The target is very short patch repair endonuclease from Pseudomonadota.

Target sequence: MADTLTPQERSERMRRIRGKNTKPEWLVRRMLHNAGYRYRLHRHSLPGKPDLVFPSRKIAVFVHGCFWHQHQGCKIAHIPKSRSGYWKQKFRRNVERDAANEAALENIGWRVIVVWECETADSESLLLRLTEELRLPSVS

Starting nanobody binder, numbered sequentially along its chain: QVQLQESGGGLVQAGGSLRLSCVASGRISSLDKDVWFRQAPGKERKFVAAIHNGIEAAAESVKGRFTISRDNAKNTVHLQMNSLKPEDTAVYYCHSRTKNYIYSYWGKGTQVTVSS

Predicted complex (target, then binder):
């Protein structure tokens, strides 16, 4: 069967297959789309490959799994007792990568918004927060 | 609003040690992640170490030599730097980020100079 997807459509489909378009990320994308926001899914030149970007506002949005990115104070963010050394090393690498990517974005004038997976449980409150944050002027 | 102030920089001979401190003041209850960065002249700012949710990470170039820690009672993050080398010479910045909003905070930096 011939592949009729555009390169951009194929890239998004592959991200979904590999888990980049997880349920929390998809919920955030849909709520912003339904609210009338125009975003891009990725800009290959940006540090950290944000889940959504608003180029005119210079805002990068990351949708973080609470377990994988160890959301502080969240019940989802636990260190498994089995293979704890393996998981601690994984989380150390994530902490370093997240910190470096966030700082790199700020160094080139971008602002970072983090949405934690647990915040998607109350979509109305999350949309209100994101709407307010997206309207804030750049202070660079 | 949060203010960050670094201290503990200075001149030290290669092989020596320094302990940097970053004291946070203001509305600090929202802070989630603390990071040390450094910037050598003419170079871009680079990650050194971070502490987040009790997880301590360090760049490969300083692993085993530098240790990040937090003293919650004093709202202070420390960077213990041992076995210093001339290539560690840089301005060291602390950086803290809130967990659910777009604000982050930078200190003004503290100079570390390692002589041979």
């Amino acid at each position: 069967m011939a592949d009729t997807l555009t390169p951009q459509e194929r890239s998004e489909r592959m991200r979904r297959i590999r888990g980049k378009n997880t349920k929390p990320e998809w919920l955030v994308r849909r709520m912003l789309h339904n609210a009338g926001y125009r975003y891009r899914l990725h800009r290959h030149s940006l540090p950290g490959k944000p889940d959504l970007v608003f180029p005119s506002r210079k805002i990068a949005v990351f949708v973080h799994g609470c377990f994988w990115h160890q959301h502080q104070g969240c019940k989802i963010a636990h260190i498994p007792k089995s293979r704890s050394g393996y998981w601690k090393q994984k989380f150390r690498r994530n902490v370093e990568r997240d910190a470096a990517n966030e700082a790199a974005l700020e160094n080139i004038g971008w602002r970072v918004i983090v949405v934690w997976e647990c915040e998607t449980a109350d979509s109305e409150s999350l949309l209100l927060r994101l709407t307010e944050e997206l309207r804030l002027p750049s202070v660079s | 609003q949060v203010q960050l102030q670094e201290s503990g920089g200075g001149l030290v001979q290669a092989g020596g040690s320094l302990r940097l401190s970053c004291v946070a003041s203001g509305r600090i209850s929202s802070l989630d992640k603390d990071v040390w960065f450094r910037q050598a002249p003419g170079k871009e700012r680079k990650f050194v170490a971070a502490i987040h949710n009790g997880i301590e990470a360090a760049a490969e170039s300083v692993k085993g030599r530098f240790t990040i820690s937090r003293d919650n009672a004093k709202n202070t993050v420390h960077l213990q730097m041992n076995s210093l080398k001339p290539e560690d010479t840089a301005v060291y910045y602390c950086h803290s980020r809130t967990k659910n909003y777009i604000y982050s905070y930078w200190g003004k930096g503290t100079q570390v100079t390692v002589s041979s």

Nothing here comes from an experiment: all structures and effects on binding are a model's predictions.

What happens if we swap I to Y at position 102, in the binder's CDR3?

Prediction: The swap is expected to be neutral. Tyrosine lies against the target's R111, I113, E133 and L136, as isoleucine does, and adds hydrogen bonds to R111 and the E133 backbone without evident gain. The starting design remains our baseline.

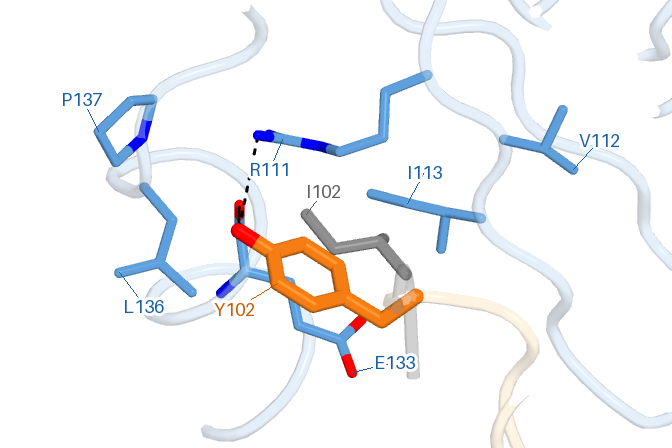
I to Y at position 102 near target R111, I113, E133 and L136, with the old side chain gray, the new one orange and target residues blue. In every panel, a dashed line is a polar contact in that particular model; the text counts only contacts that most of the models share.

What about S to H at position 104, further along CDR3?

Prediction: The modelled interface deteriorates sharply. Histidine keeps serine's hydrogen bond to target E106 and adds one to the target's V112 backbone, but binder R97 loses its salt bridge to E106. The larger ring may disturb this polar cluster.

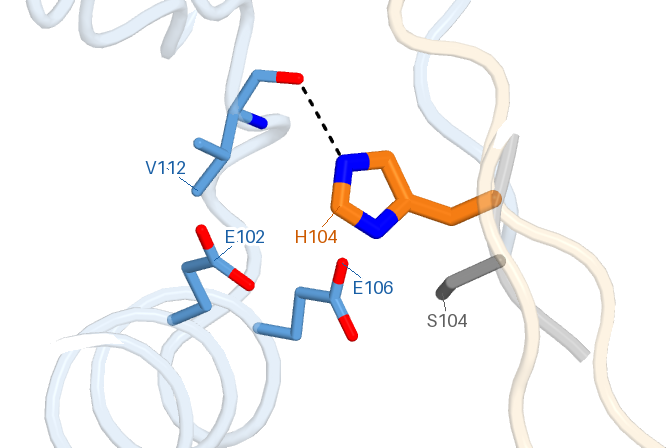
S to H at position 104, with target E102, E106 and V112.

How does I to F at position 102 fare?

Prediction: Predicted affinity increases, and F102 enters the baseline. The side chain leaves target R111 and L136, keeps I113 and E133, and reaches V115, L126, R129 and L130, while its backbone hydrogen-bonds to that of target V114. This largely hydrophobic patch plausibly suits a ring without tyrosine's hydroxyl.

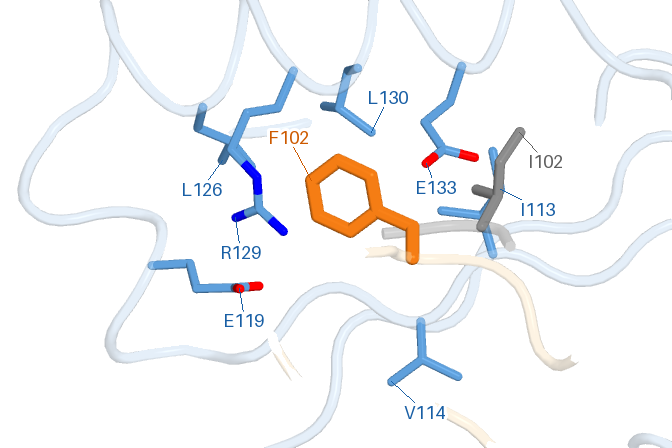
I to F at position 102, with the old binder laid onto the new pose, near target I113, V114, L126, R129 and L130.

Does Y to D at position 105, in CDR3, matter?

Prediction: It is expected to hurt badly. Neither residue holds a lasting contact with the target, and the scattered changes elsewhere do not clearly explain the loss. Perhaps tyrosine supports the loop's shape.

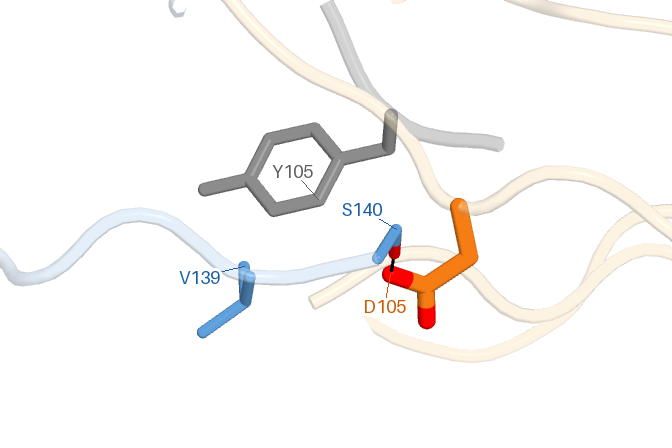
Y to D at position 105, with target V139 and S140.

What would you expect from K to R at position 33, in CDR1?

Prediction: The modelled interface improves, so R33 is carried forward. In the baseline, lysine rests against target A99, having lost the salt bridge to target E102 that it makes in the starting design. Arginine restores the bridge, probably helped by its longer reach.

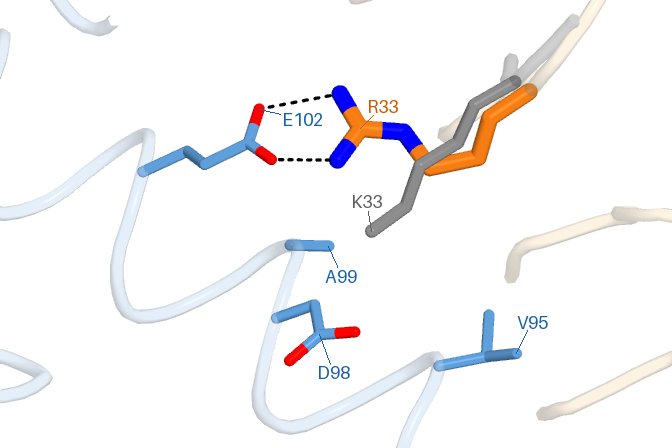
K to R at position 33, facing target V95, D98, A99 and E102.

And R to T at position 33?

Prediction: Predicted affinity decreases steeply. Threonine has no stable target contact, the salt bridge to target E102 disappears, and the binder shifts its pose. A short, uncharged side chain seems unable to anchor it to this helix.

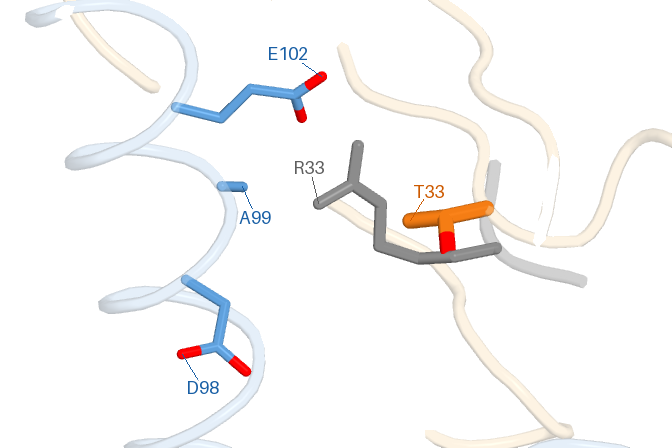
R to T at position 33, with target D98, A99 and E102.

What does A to L at position 58, in CDR2, do?

Prediction: The swap is predicted to be neutral, and the baseline keeps alanine. Both residues only graze target E96, so the added bulk finds nothing new to cover.

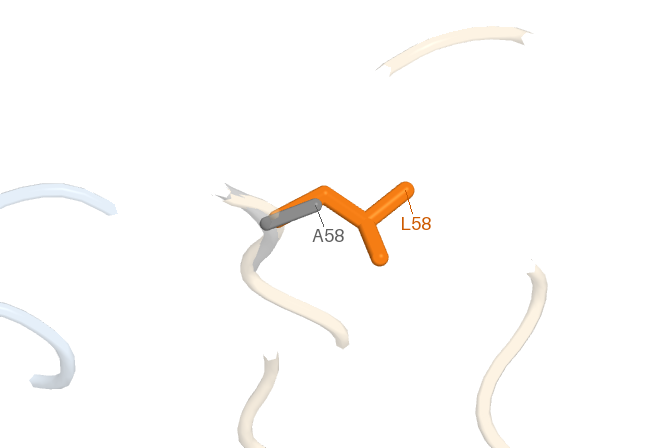
A to L at position 58, with no target residue near enough to draw.

How about H to D at position 95, in CDR3?

Prediction: This is predicted to be strongly deleterious. Histidine hydrogen-bonds to target E106, whereas aspartate sets a negative charge beside that glutamate. Trading a bond for repulsion is the likely cost.

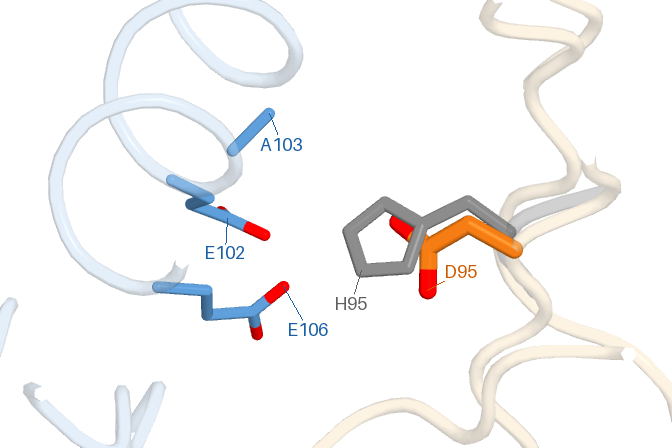
H to D at position 95, beside target E102, A103 and E106.

What if one round combines V to K at position 35, in CDR1, with A to Y at position 57, in CDR2?

Prediction: The pair is expected to reduce affinity greatly. In the baseline, valine sits against target A99 and alanine against target R92. The variant cannot be placed reliably, so its contacts are unknown. Larger side chains may crowd the helix, but neither swap can be singled out.

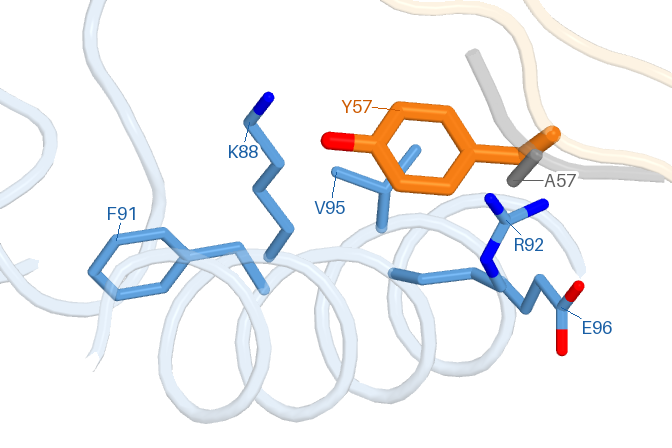
A to Y at position 57, with target K88, F91, R92, V95 and E96.

What follows from N to D at position 53, in CDR2?

Prediction: The modelled interface deteriorates markedly. Asparagine nestles against the target's Q70, H71 and Q72, with hydrogen bonds to Q70, Q72 and the backbone of G73 and A77. Aspartate retains only packing against Q72. Its shape is similar, but its side chain cannot donate hydrogen bonds, which this loop appears to need.

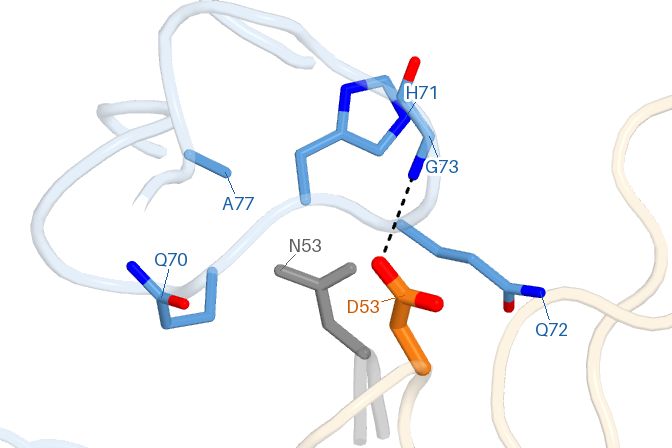
N to D at position 53, against target Q70, H71, Q72, G73 and A77.

How do H to A at position 95 and R to L at position 97 fare together in CDR3?

Prediction: There is a large decrease in predicted affinity. Alanine gives up the hydrogen bond to target E106, and leucine merely brushes target E102, where arginine forms a salt bridge. Removing polar partners from these glutamates probably matters, though this round cannot apportion the loss.

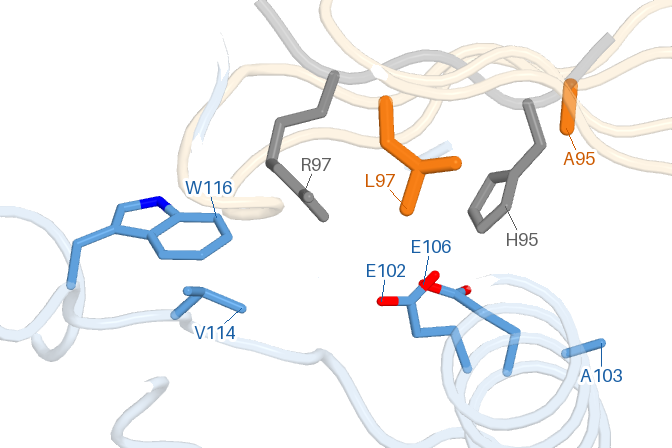
H to A at position 95 and R to L at position 97, near target E102, E106 and V114.

What is the effect of I to S at position 55, in CDR2?

Prediction: It is expected to hurt severely. Isoleucine fits against target Q70, F91 and R92, while serine only skims K88, F91 and V95. A small polar group presumably cannot replace that hydrophobic packing.

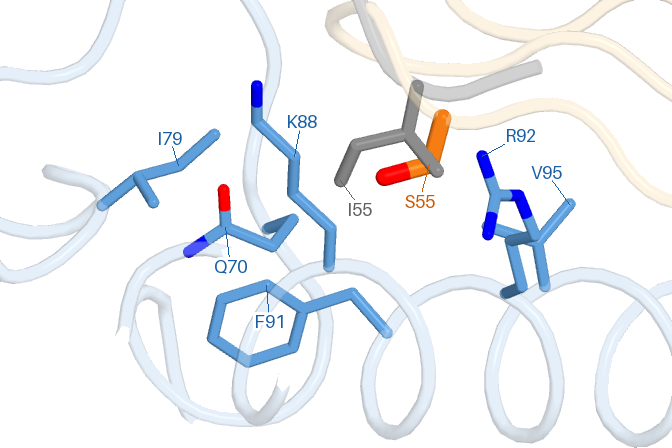
I to S at position 55, with target Q70, K88, F91, R92 and V95.

What about R to L at position 33 together with F to L at position 102?

Prediction: The combination is predicted to be highly deleterious. Binder L33 cannot form the salt bridge to target E102. Binder L102 keeps the backbone bond to target V114 but no longer reaches V115 or L126. Either loss, or both, could be responsible.

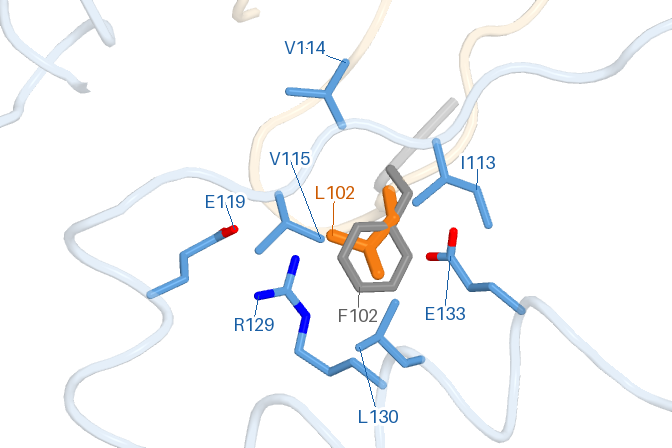
F to L at position 102, among target I113, V114, V115, R129 and L130.

Does Y to S at position 103, in CDR3, change anything?

Prediction: Predicted affinity holds about level, and tyrosine stays. The ring's packing against target E133 gives way to hydrogen bonds with E133 and the target's V112 backbone, apparently an even exchange.

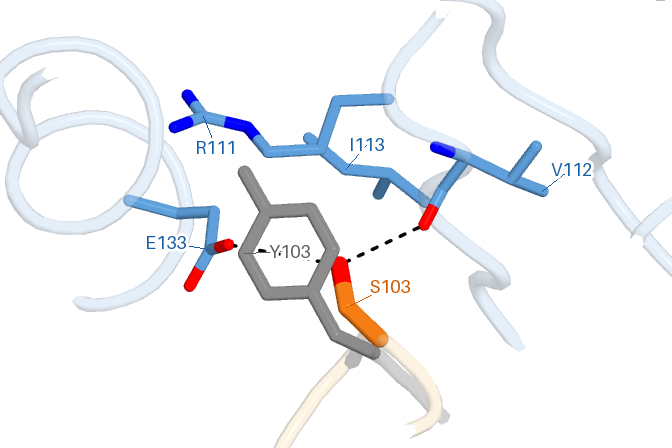
Y to S at position 103, with target R111, V112, I113 and E133.

What comes of pairing H to Q at position 52, in CDR2, with Y to G at position 101, in CDR3?

Prediction: The pair is expected to enhance affinity, and both swaps join the baseline. Glutamine preserves histidine's hydrogen bonds to the backbone of target H69 and Q70, though it stops packing against H71 and Q72. Glycine replaces a tyrosine with no persistent contact and takes over from binder F102 the backbone bond to target V114. Its flexibility may help CDR3 settle along that strand, but neither swap is tested alone.

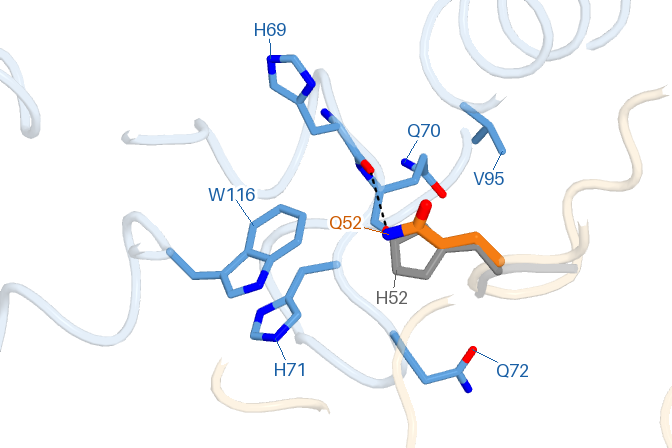
H to Q at position 52, beside target H69, Q70, H71, Q72 and V95.

Where does R to N at position 97 leave us?

Prediction: The modelled interface is about as good as before, and arginine stays. Arginine forms salt bridges with target E102 and E106 and touches V112 and V114, whereas asparagine just hydrogen-bonds to E102. The contacts do not explain why so little is lost, although a polar partner for E102 may suffice.

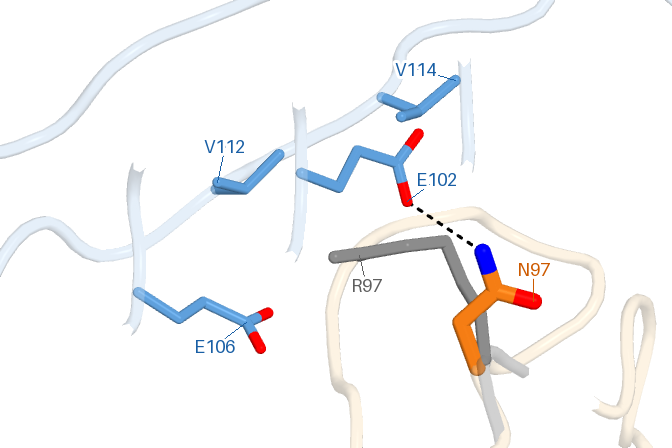
R to N at position 97, with target E102, E106, V112 and V114.

And Y to L at position 103?

Prediction: A neutral effect is expected, leaving the baseline unchanged. Tyrosine now lies against target R111 and E133 and hydrogen-bonds to the latter, while leucine scarcely reaches R111. With serine also tolerated, this side chain seems to contribute little.

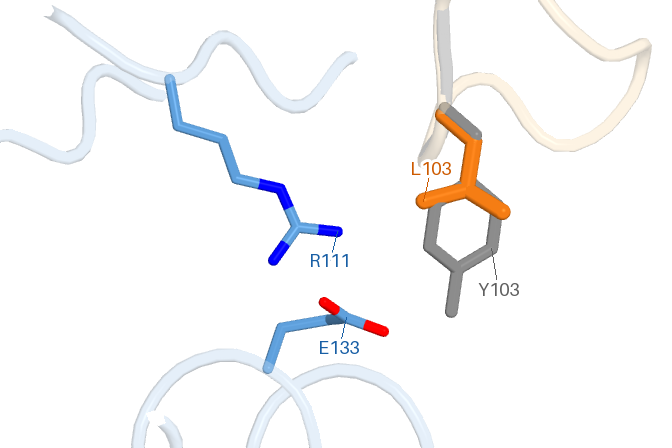
Y to L at position 103, near target R111 and E133.

What happens with A to W at position 50, in CDR2?

Prediction: Predicted affinity decreases. Alanine hardly meets target V95, whereas tryptophan presses against R92, V95 and E96. However, binder V35 and F37 lose contact with target A99, and binder Q52 no longer packs against target Q70. The big ring may gain its contacts at its neighbours' expense.

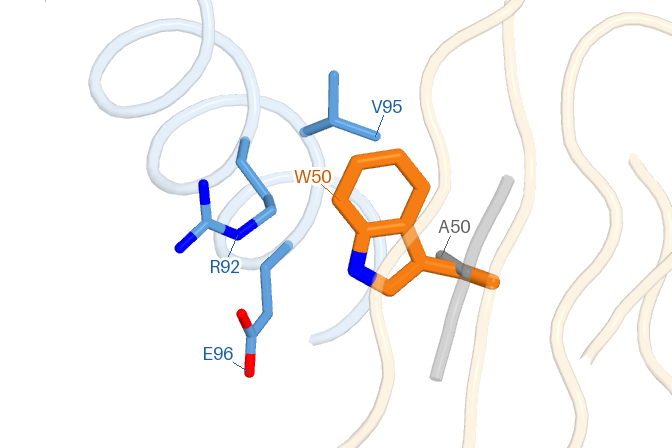
A to W at position 50, against target R92, V95 and E96.

The best design carries K to R at position 33, H to Q at position 52, Y to G at position 101 and I to F at position 102. Its interface is modelled with confidence and is predicted to be far better than the starting one.

Final sequence: QVQLQESGGGLVQAGGSLRLSCVASGRISSLDRDVWFRQAPGKERKFVAAIQNGIEAAAESVKGRFTISRDNAKNTVHLQMNSLKPEDTAVYYCHSRTKNGFYSYWGKGTQVTVSS

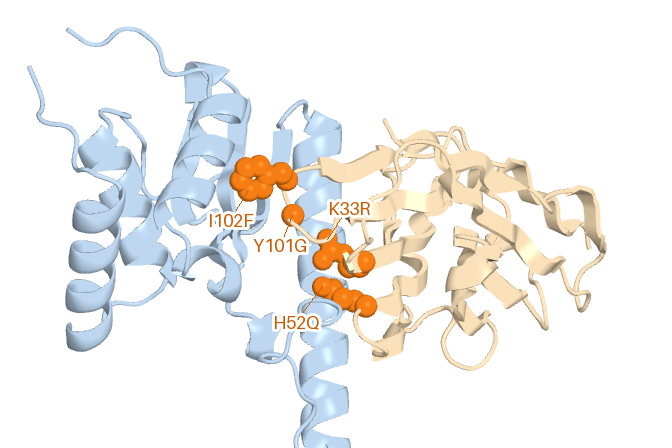
The whole final complex, with the target pale blue, the binder pale orange and side chains that differ from the start as orange spheres.

So what does this target want from a binder? At the target's acidic E102 and E106, the predictions favor positive or hydrogen-bonding partners: arginine at binder position 33, histidine at 95, a small serine at 104, and arginine or asparagine at 97. For the hydrophobic patch around target I113, L126 and L130, they favor phenylalanine at binder position 102. They also favor asparagine at binder position 53 for the target's Q70 loop, and isoleucine at 55 for target F91. Binder Q52 and G101, which both hydrogen-bond to the target's backbone, are favored as a pair.

Binder positions 58 and 103 tolerate the swaps tried. The predictions argue against aspartate at binder positions 53, 95 or 105, uncharged residues at 33, a small polar residue at 55, and bulky rings at 50 or 104, where new contacts come with the loss of existing ones.